The target is an aspartyl-phosphate phosphatase of the Spo0E family from Clostridiaceae, or possibly one domain of it.

Target sequence: MSKQKELKEQIIELRNKMHIIIESKNDLLDYEVLSISQQLDHLLNEYYDVLSHIKNIKNIKKSSLEKFNR

Starting antibody Fv: VH: EVQLQQSGTVLARPGTSVKMSCKASGYTVTDYEMHWVKQRPGQGLEWIGSISPANGDTNYKQKFKGKAKLTAVTSASTAYMEVNSLTNEDSAVYYCTRHSKRDPRAYWGQGTLVTVSA VL: DIQMTQTTSSLSASLGDRVTIGCRASQDLLFEVNWYQQKPDGAVRLLIYYADFLRSGVPSRFSGSGSGTHFSLTISNLEQEDIGTYFCHQNLNSSWTFGSGTKLEIK

In silico complex, binder last:
Amino acid sequence: MSKQKELKEQIIELRNKMHIIIESKNDLLDYEVLSISQQLDHLLNEYYDVLSHIKNIKNIKKSSLEKFNR
Amino acid sequence: EVQLQQSGTVLARPGTSVKMSCKASGYTVTDYEMHWVKQRPGQGLEWIGSISPANGDTNYKQKFKGKAKLTAVTSASTAYMEVNSLTNEDSAVYYCTRHSKRDPRAYWGQGTLVTVSA
Amino acid sequence: DIQMTQTTSSLSASLGDRVTIGCRASQDLLFEVNWYQQKPDGAVRLLIYYADFLRSGVPSRFSGSGSGTHFSLTISNLEQEDIGTYFCHQNLNSSWTFGSGTKLEIK
């Protein structure tokens, strides 16, 4: 949860920076645009990895409860 | 000014193929993917697939694998889609639209109407 | 695959009205949702990207909101030119999905 929240905040901040840069019309090939885009991709991958881990833990716990309640 | 100009209306017979074009201008084509979208009369938008003009890499929705073929000629700033073995289900407007991780501001072509009839 | 659900298929509203069109995703998208307008003649344009960023050149009466799995497009002070069909769209990865669309008619 702390990791998930931290990643989400970093992603939002980076998204806002990207929005500012791309709304200028000066240089879409700028190294800064590429760097931000790559950083965003890495953070998004990490975020969804965390979500997948949390979902797997919840599924295991639900299955165990269902067995006990039979 | 970014523009995507698509080829004109096609009237085709069942069992044939159609190849349509999308000519891009006003931006560096190798910075963006080209996506293709199908819309049957009175229906919503359905993604077909994408191509990266820089290296020719493609990605297709499963139902369109083998049905649609995406190509691009970077020197001409033009992407192409060929749809084979045409049936009435292929009668639709087909749109091209550009996209990039660096710039999510999509632009759309005007669409190409394909009508398949006996 | 990621499903995008627009429950309302059509809306009829009056000039000057405020309408909200909803869209629900089958998984967490964060903010990777776009909104498109399709005019009656078939022309499609991007209104909103990243869930709530207004595309340059789009009137400020359009706004987007939401994150995660629930998103909405709001059109304030409806004008005649707003007639059309509105689609939500996810492009989280290389595979795209659109909502079924909401047709807006103005009386």
């Amino acid at each position: 949860m702390s990791k998930q929240k931290e990643l989400k905040e970093q992603i939002i901040e980076l998204r806002n920076k990207m929005h500012i840069i791309i709304e200028s019309k000066n240089d879409l090939l700028d190294y800064e645009v590429l760097s931000i885009s790559q950083q965003l991709d890495h953070l998004l991958n990490e975020y969804y990895d965390v979500l997948s881990h949390i979902k797997n833990i919840k599924n295991i716990k639900k299955s165990s409860l269902e067995k006990f309640n039979r | 000014e970014v523009q995507l100009q698509q080829s004109g209306t096609v009237l085709a017979r069942p069992g044939t193929s159609v190849k349509m074009s999308c000519k891009a201008s006003g931006y560096t084509v190798t910075d963006y993917e080209m996506h293709w979208v199908k819309q049957r009369p009175g229906q919503g938008l359905e993604w077909i697939g994408s191509i990266s003009p820089a290296n020719g890499d493609t990605n297709y929705k499963q139902k369109f694998k083998g049905k649609a073929k995406l190509t691009a000629v970077t020197s001409a700033s033009t992407a192409y889609m060929e749809v084979n073995s045409l049936t009435n289900e292929d009668s639709a407007v087909y749109y091209c639209t550009r996209h990039s991780k660096r710039d999510p501001r999509a632009y759309w072509g005007q669409g190409t109407l394909v009508t398949v009839s006996a | 695959d990621i499903q995008m659900t627009q429950t309302t298929s059509s809306l009829s509203a009056s000039l000057g009205d405020r309408v909200t069109i909803g869209c629900r995703a089958s998984q967490d998208l964060l903010f990777e949702v776009n909104w498109y307008q399709q005019k009656p003649d078939g022309a499609v344009r991007l209104l909103i990207y990243y869930a709530d960023f207004l595309r340059s050149g789009v009137p400020s009466r359009f706004s987007g909101s939401g994150s995660g799995t629930h998103f909405s497009l709001t059109i304030s002070n409806l004008e005649q030119e707003d007639i059309g069909t509105y689609f939500c769209h996810q492009n989280l990865n290389s595979s795209w999905t659109f909502g079924s669309g909401t047709k807006l008619e103005i009386k």

All structures and binding effects here are computed estimates that only experiments could confirm.

## Variant 1: H:Asp57 and H:Arg102

Mutating H:Asp57 to Asn and H:Arg102 to His gave a predicted gain. (H: and L: mark the antibody's heavy and light chains, each numbered sequentially; target residues have no prefix.) The starting antibody had no reliable binding mode, but this variant found one. In CDR-H3, H:His102 lay against Leu29, Leu34, Leu65 and Phe68 and hydrogen-bonded to Ser37, while H:Asn57 in CDR-H2 hydrogen-bonded to Glu66. A compact ring may suit those nonpolar neighbors better than arginine, and asparagine may have relieved repulsion from Glu66. The pair became the current lead.

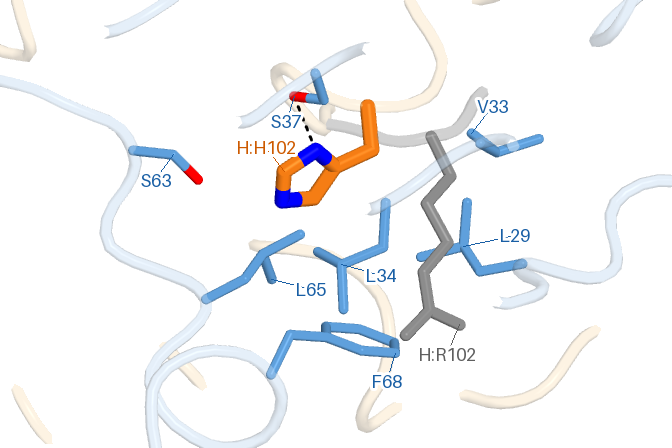
H:Arg102 to His near Leu29, Leu34, Ser37, Leu65 and Phe68, with the old side chain gray, the new one orange and target residues blue. Dashes in these pictures mark polar contacts in a single prediction; the text counts only contacts that most of the models share.

## Variant 2: H:Thr30, H:Pro104 and L:Asp28

Predicted affinity was essentially unchanged by H:Thr30 to Gln, H:Pro104 to Ile and L:Asp28 to Val. H:Ile104 pressed against Ile22, which proline had only grazed, and H:Gln30 found no lasting partner. L:Val28 kept the contact with Leu51 but lacked the hydrogen bonds to Tyr47 and Tyr48. The antibody shifted and traded other hydrogen bonds, so gains and losses may have cancelled. The current lead stayed.

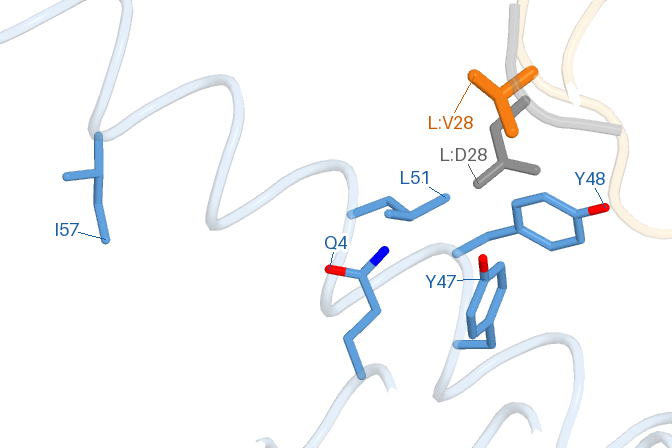
L:Asp28 to Val beside Tyr47, Tyr48 and Leu51.

## Variant 3: H:His102 and L:Phe31

H:His102 to Val with L:Phe31 to Leu was strongly disfavored by the calculation. No dependable complex emerged. In the current lead, L:Phe31 of CDR-L1 rested on Lys8, Ile12 and Arg15. Leucine offers less flat surface there, and valine cannot make histidine's hydrogen bond to Ser37; either could have mattered.

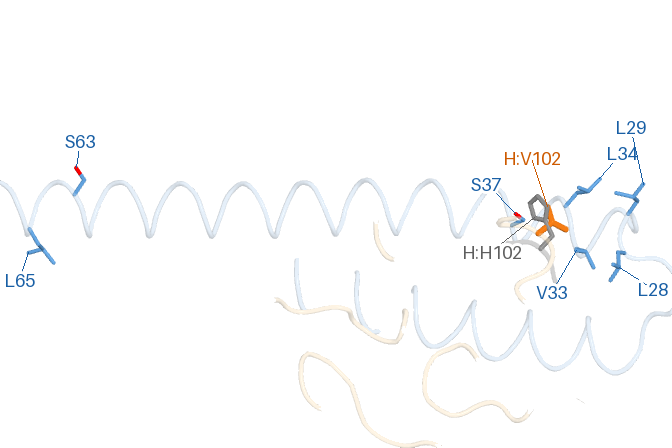
H:His102 to Val near Leu29, Leu34, Ser37 and Leu65.

## Variant 4: L:Leu29 and L:Phe31

With L:Leu29 to Ile and L:Phe31 to Gln, predicted binding was weaker. The antibody's placement again became uncertain. L:Leu29 had bonded to Tyr48 through its backbone, which a beta-branched side chain might disturb, and polar glutamine is probably a poor cover for Ile12.

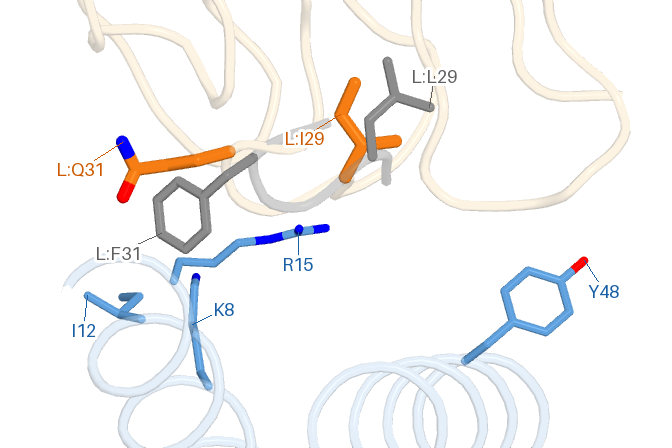
L:Phe31 to Gln and L:Leu29 to Ile, with Lys8, Ile12, Arg15 and Tyr48.

## Variant 5: L:Phe31 and L:Phe53

A large predicted loss followed L:Phe31 to Asn and L:Phe53 to Thr. L:Phe53 of CDR-L2 had lain across Arg15, Asn16 and His19, so the two rings flanked Arg15 on the same helix. Small polar groups probably could not replace that surface, and no convincing binding mode remained.

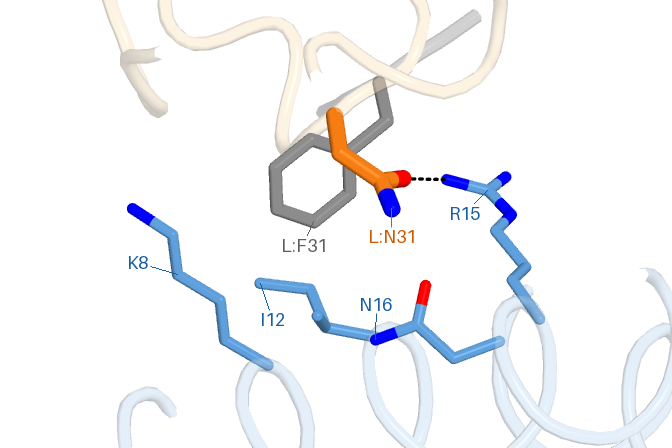
L:Phe31 to Asn near Lys8, Ile12, Arg15 and Asn16.

## Variant 6: H:Glu33 and H:Asn55

The variant carrying H:Glu33 to Leu and H:Asn55 to Lys ranked level with the current lead and was not adopted. Position 33 went from brushing Ser64 to brushing Glu66, and position 55 from Glu66 and Arg70 to Asn69. Such marginal contacts with the target's C-terminal stretch apparently contributed little.

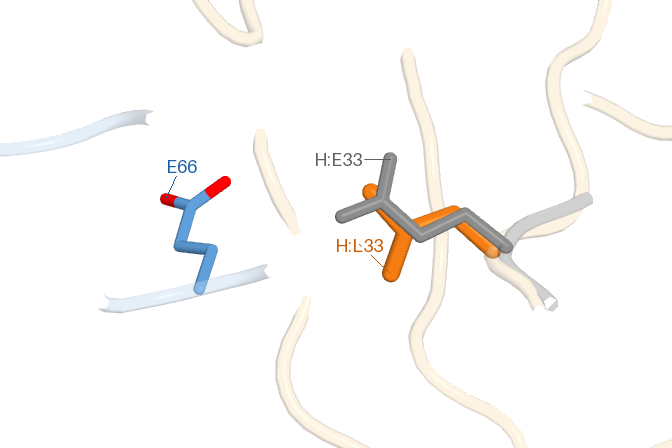
H:Glu33 to Leu near Glu66, with the old antibody superimposed on the new pose.

## Variant 7: L:Leu29 and L:Phe31 again

Predicted affinity decreased sharply with L:Leu29 to Val and L:Phe31 to Leu. The complex was again poorly defined. Every replacement of L:Phe31 had now ended this way, suggesting that its ring was needed over Lys8, Ile12 and Arg15, although it was never mutated alone.

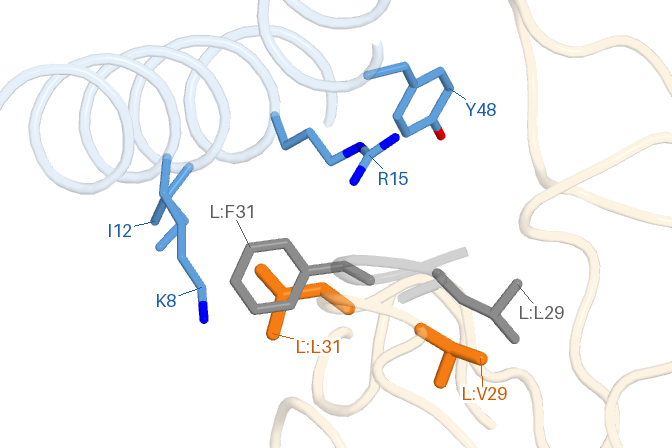
L:Phe31 to Leu and L:Leu29 to Val, with Lys8, Ile12, Arg15 and Tyr48.

## Variant 8: H:Met34 and H:Ser100

H:Met34 to Ile with H:Ser100 to Leu produced a large predicted gain and became the current lead. Serine had made no lasting contact, whereas H:Leu100 settled against Leu29 in a target loop, plausibly burying nonpolar surface. H:Arg98 gained a hydrogen bond to the Asp27 backbone, and H:His102 exchanged its bond to Ser37 for one to Asp41 while reaching Leu40. L:Tyr49 lost a bond to Glu23. Position 34 stayed clear of the target, though an indirect contribution was possible.

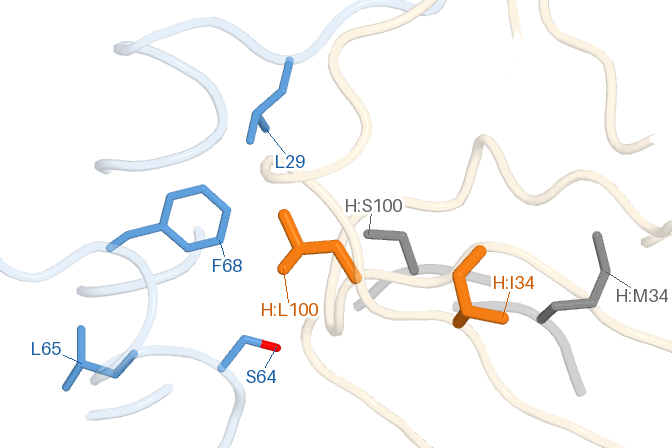
H:Ser100 to Leu and H:Met34 to Ile, with Leu29, Ser64, Leu65 and Phe68.

## Variant 9: H:His102 and H:Arg105

Changing H:His102 to Tyr and H:Arg105 to Tyr ranked worse. H:Tyr102 preserved histidine's contacts and added Met18. H:Arg105, however, had lain along Ile22 and Asp27 and bonded to the backbone of Asn26 and Leu28, while tyrosine bonded only to Asn26. H:Arg98 and H:Tyr107 also released Asp27, so a looser hold on this loop was the likelier cause.

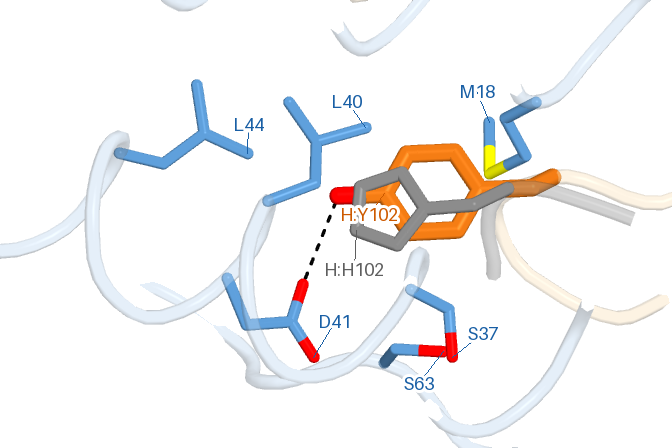
H:His102 to Tyr near Met18, Ser37, Leu40 and Asp41.

## Variant 10: H:Tyr32 and L:Phe53

The calculation heavily disfavored H:Tyr32 to Lys with L:Phe53 to Asp. L:Asp53 formed a salt bridge with Arg15 and still met His19, but left Asn16. H:Lys32 abandoned tyrosine's contact with Leu29, and as the antibody moved, H:Asp31 and H:Leu100 left that residue too. The new charge pair evidently could not offset the disruption.

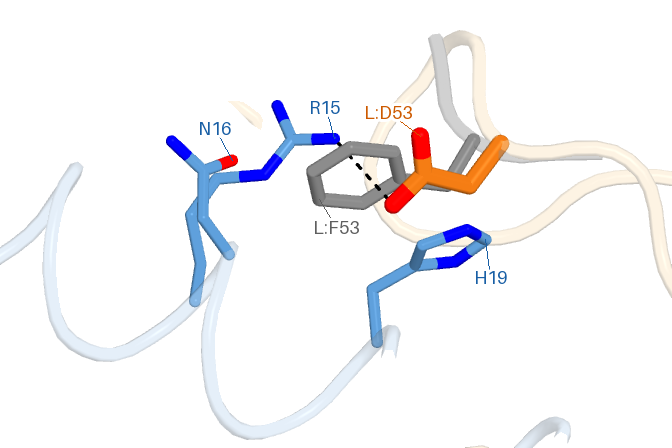
L:Phe53 to Asp beside Arg15, Asn16 and His19.

## Variant 11: H:Asp31 and L:Tyr49

Predicted binding was much weaker after H:Asp31 to Ser and L:Tyr49 to Lys. H:Asp31 had touched Leu29, and the framework residue L:Tyr49 had both leaned on and hydrogen-bonded to His19. Neither replacement engaged the target. The complex rearranged, forming salt bridges to Asp41 and Arg15, but H:Tyr32 and H:Leu100 slipped off Leu29, which probably cost more.

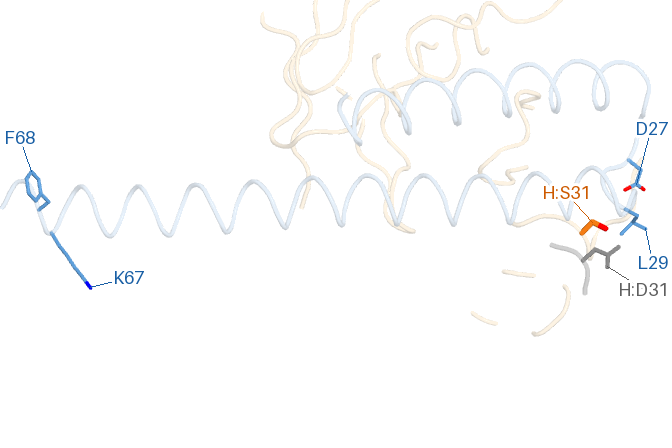
H:Asp31 to Ser near Asp27 and Leu29.

## Variant 12: H:Asp31 and H:Leu100

Pairing H:Asp31 to Ser with H:Leu100 to Arg brought a predicted loss. The long, charged H:Arg100 reached Leu34 instead of Leu29, which also lost its contacts with positions 31 and 32. H:Arg98 let go of Asp27. A salt bridge between H:Lys101 and Asp41 again seemed insufficient compensation.

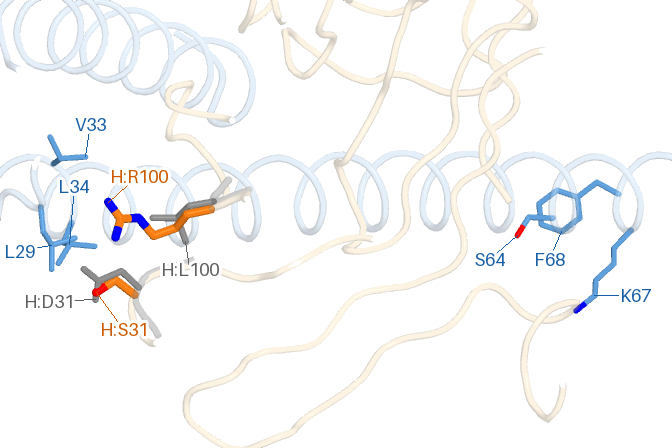
H:Leu100 to Arg and H:Asp31 to Ser, with Leu29, Val33 and Leu34.

## Variant 13: H:Arg105 and L:Leu92

H:Arg105 to Glu with L:Leu92 to Val ranked far worse. Glutamate cannot donate hydrogen bonds as arginine does and may have been repelled by Asp27; it made no stable contact. In CDR-L3, the shorter L:Val92 retained Tyr48 but lost Ile60. The antibody shifted, and H:Tyr32, H:Arg98 and H:Leu100 all came away from the target loop.

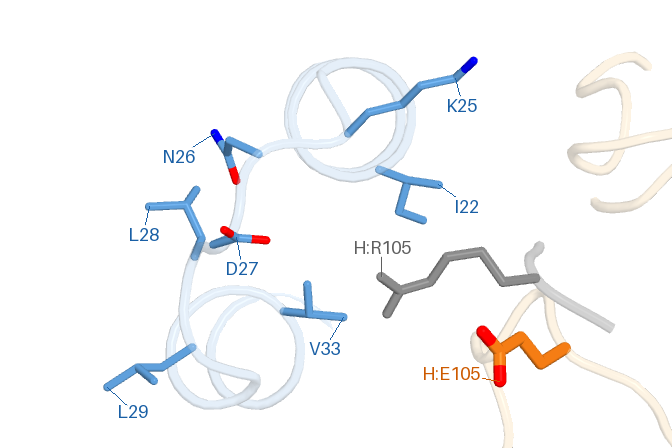
H:Arg105 to Glu near Ile22, Asn26, Asp27 and Leu28.

## Variant 14: H:Asp103, H:Arg105 and L:Ser95

Together, H:Asp103 to Leu, H:Arg105 to Pro and L:Ser95 to Pro caused a steep decrease in predicted affinity. H:Leu103 nestled against Met18, Ile22 and Val33, improving on aspartate's glancing contacts, but H:Pro105 kept none of arginine's interactions. Position 95 remained out of contact. CDR-L1 also lost contacts with Lys8, Leu44 and Tyr48, so the damage extended beyond the mutated sites.

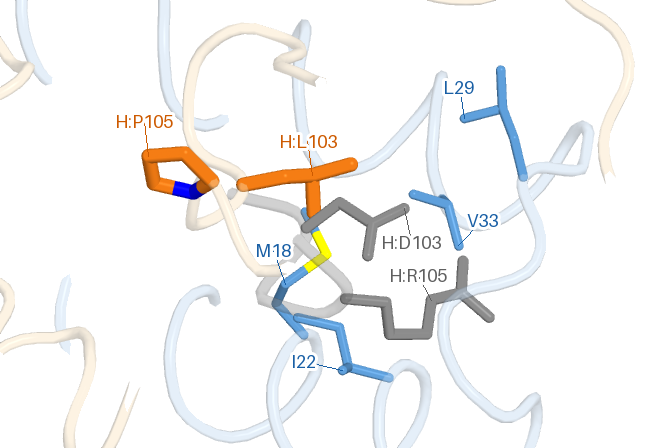
H:Arg105 to Pro and H:Asp103 to Leu near Met18, Ile22, Leu29 and Val33, with the old antibody superimposed on the new pose.

## Variant 15: H:Thr28, H:His99 and L:Phe53

H:Thr28 to Asp, H:His99 to Ser and L:Phe53 to Tyr were favored by the calculation and carried forward. L:Tyr53 kept the ring against Arg15, Asn16 and His19 and added a hydrogen bond to Asn16. That is the most visible explanation, but the heavy-chain mutations, at sites that touched the target neither before nor after, could have helped indirectly.

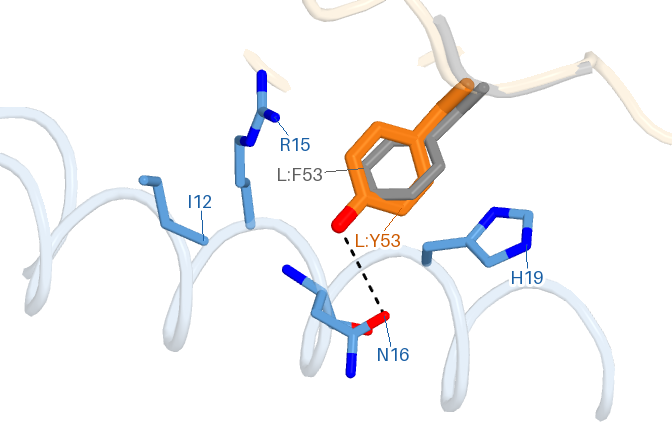
L:Phe53 to Tyr beside Arg15, Asn16 and His19.

## What the target asks of a binder

The best design combined the mutations of variants 1, 8 and 15. It ranked far better than the starting antibody and had a well-defined predicted interface.

Final antibody Fv: VH: EVQLQQSGTVLARPGTSVKMSCKASGYDVTDYEIHWVKQRPGQGLEWIGSISPANGNTNYKQKFKGKAKLTAVTSASTAYMEVNSLTNEDSAVYYCTRSLKHDPRAYWGQGTLVTVSA VL: DIQMTQTTSSLSASLGDRVTIGCRASQDLLFEVNWYQQKPDGAVRLLIYYADYLRSGVPSRFSGSGSGTHFSLTISNLEQEDIGTYFCHQNLNSSWTFGSGTKLEIK

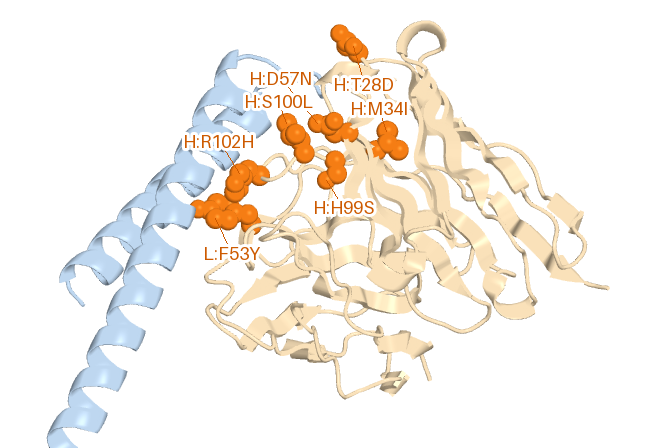
The final complex, with the target pale blue, the antibody pale orange and side chains that differ from the start as orange spheres.

The predictions favor a heavy chain that grips the target's Asn26 to Leu29 loop. H:Asp31, H:Tyr32 and a nonpolar H:Leu100 surround Leu29, while the hydrogen-bond donors H:Arg98, H:Arg105 and H:Tyr107 hold the neighboring backbone and Asp27. Position H:102 appears to suit a ring that can lie on Ser37 and Leu40 and bond to Asp41, which also pairs with H:Lys101.

On the light chain, they favor aromatic rings at L:31, L:49 and L:53 along the helix from Lys8 to His19, with a hydroxyl at L:53 for Asn16. L:Asp52 and L:Arg55 supply complementary charges for Arg15 and Asp27, and the CDR-L1 backbone and L:Leu92 engage Tyr48.

Although mutations were always tested in combination, the predictions argue against replacing those rings with aliphatic, small polar or charged groups, removing H:Arg105, or accepting a new salt bridge at the expense of the hold on Leu29.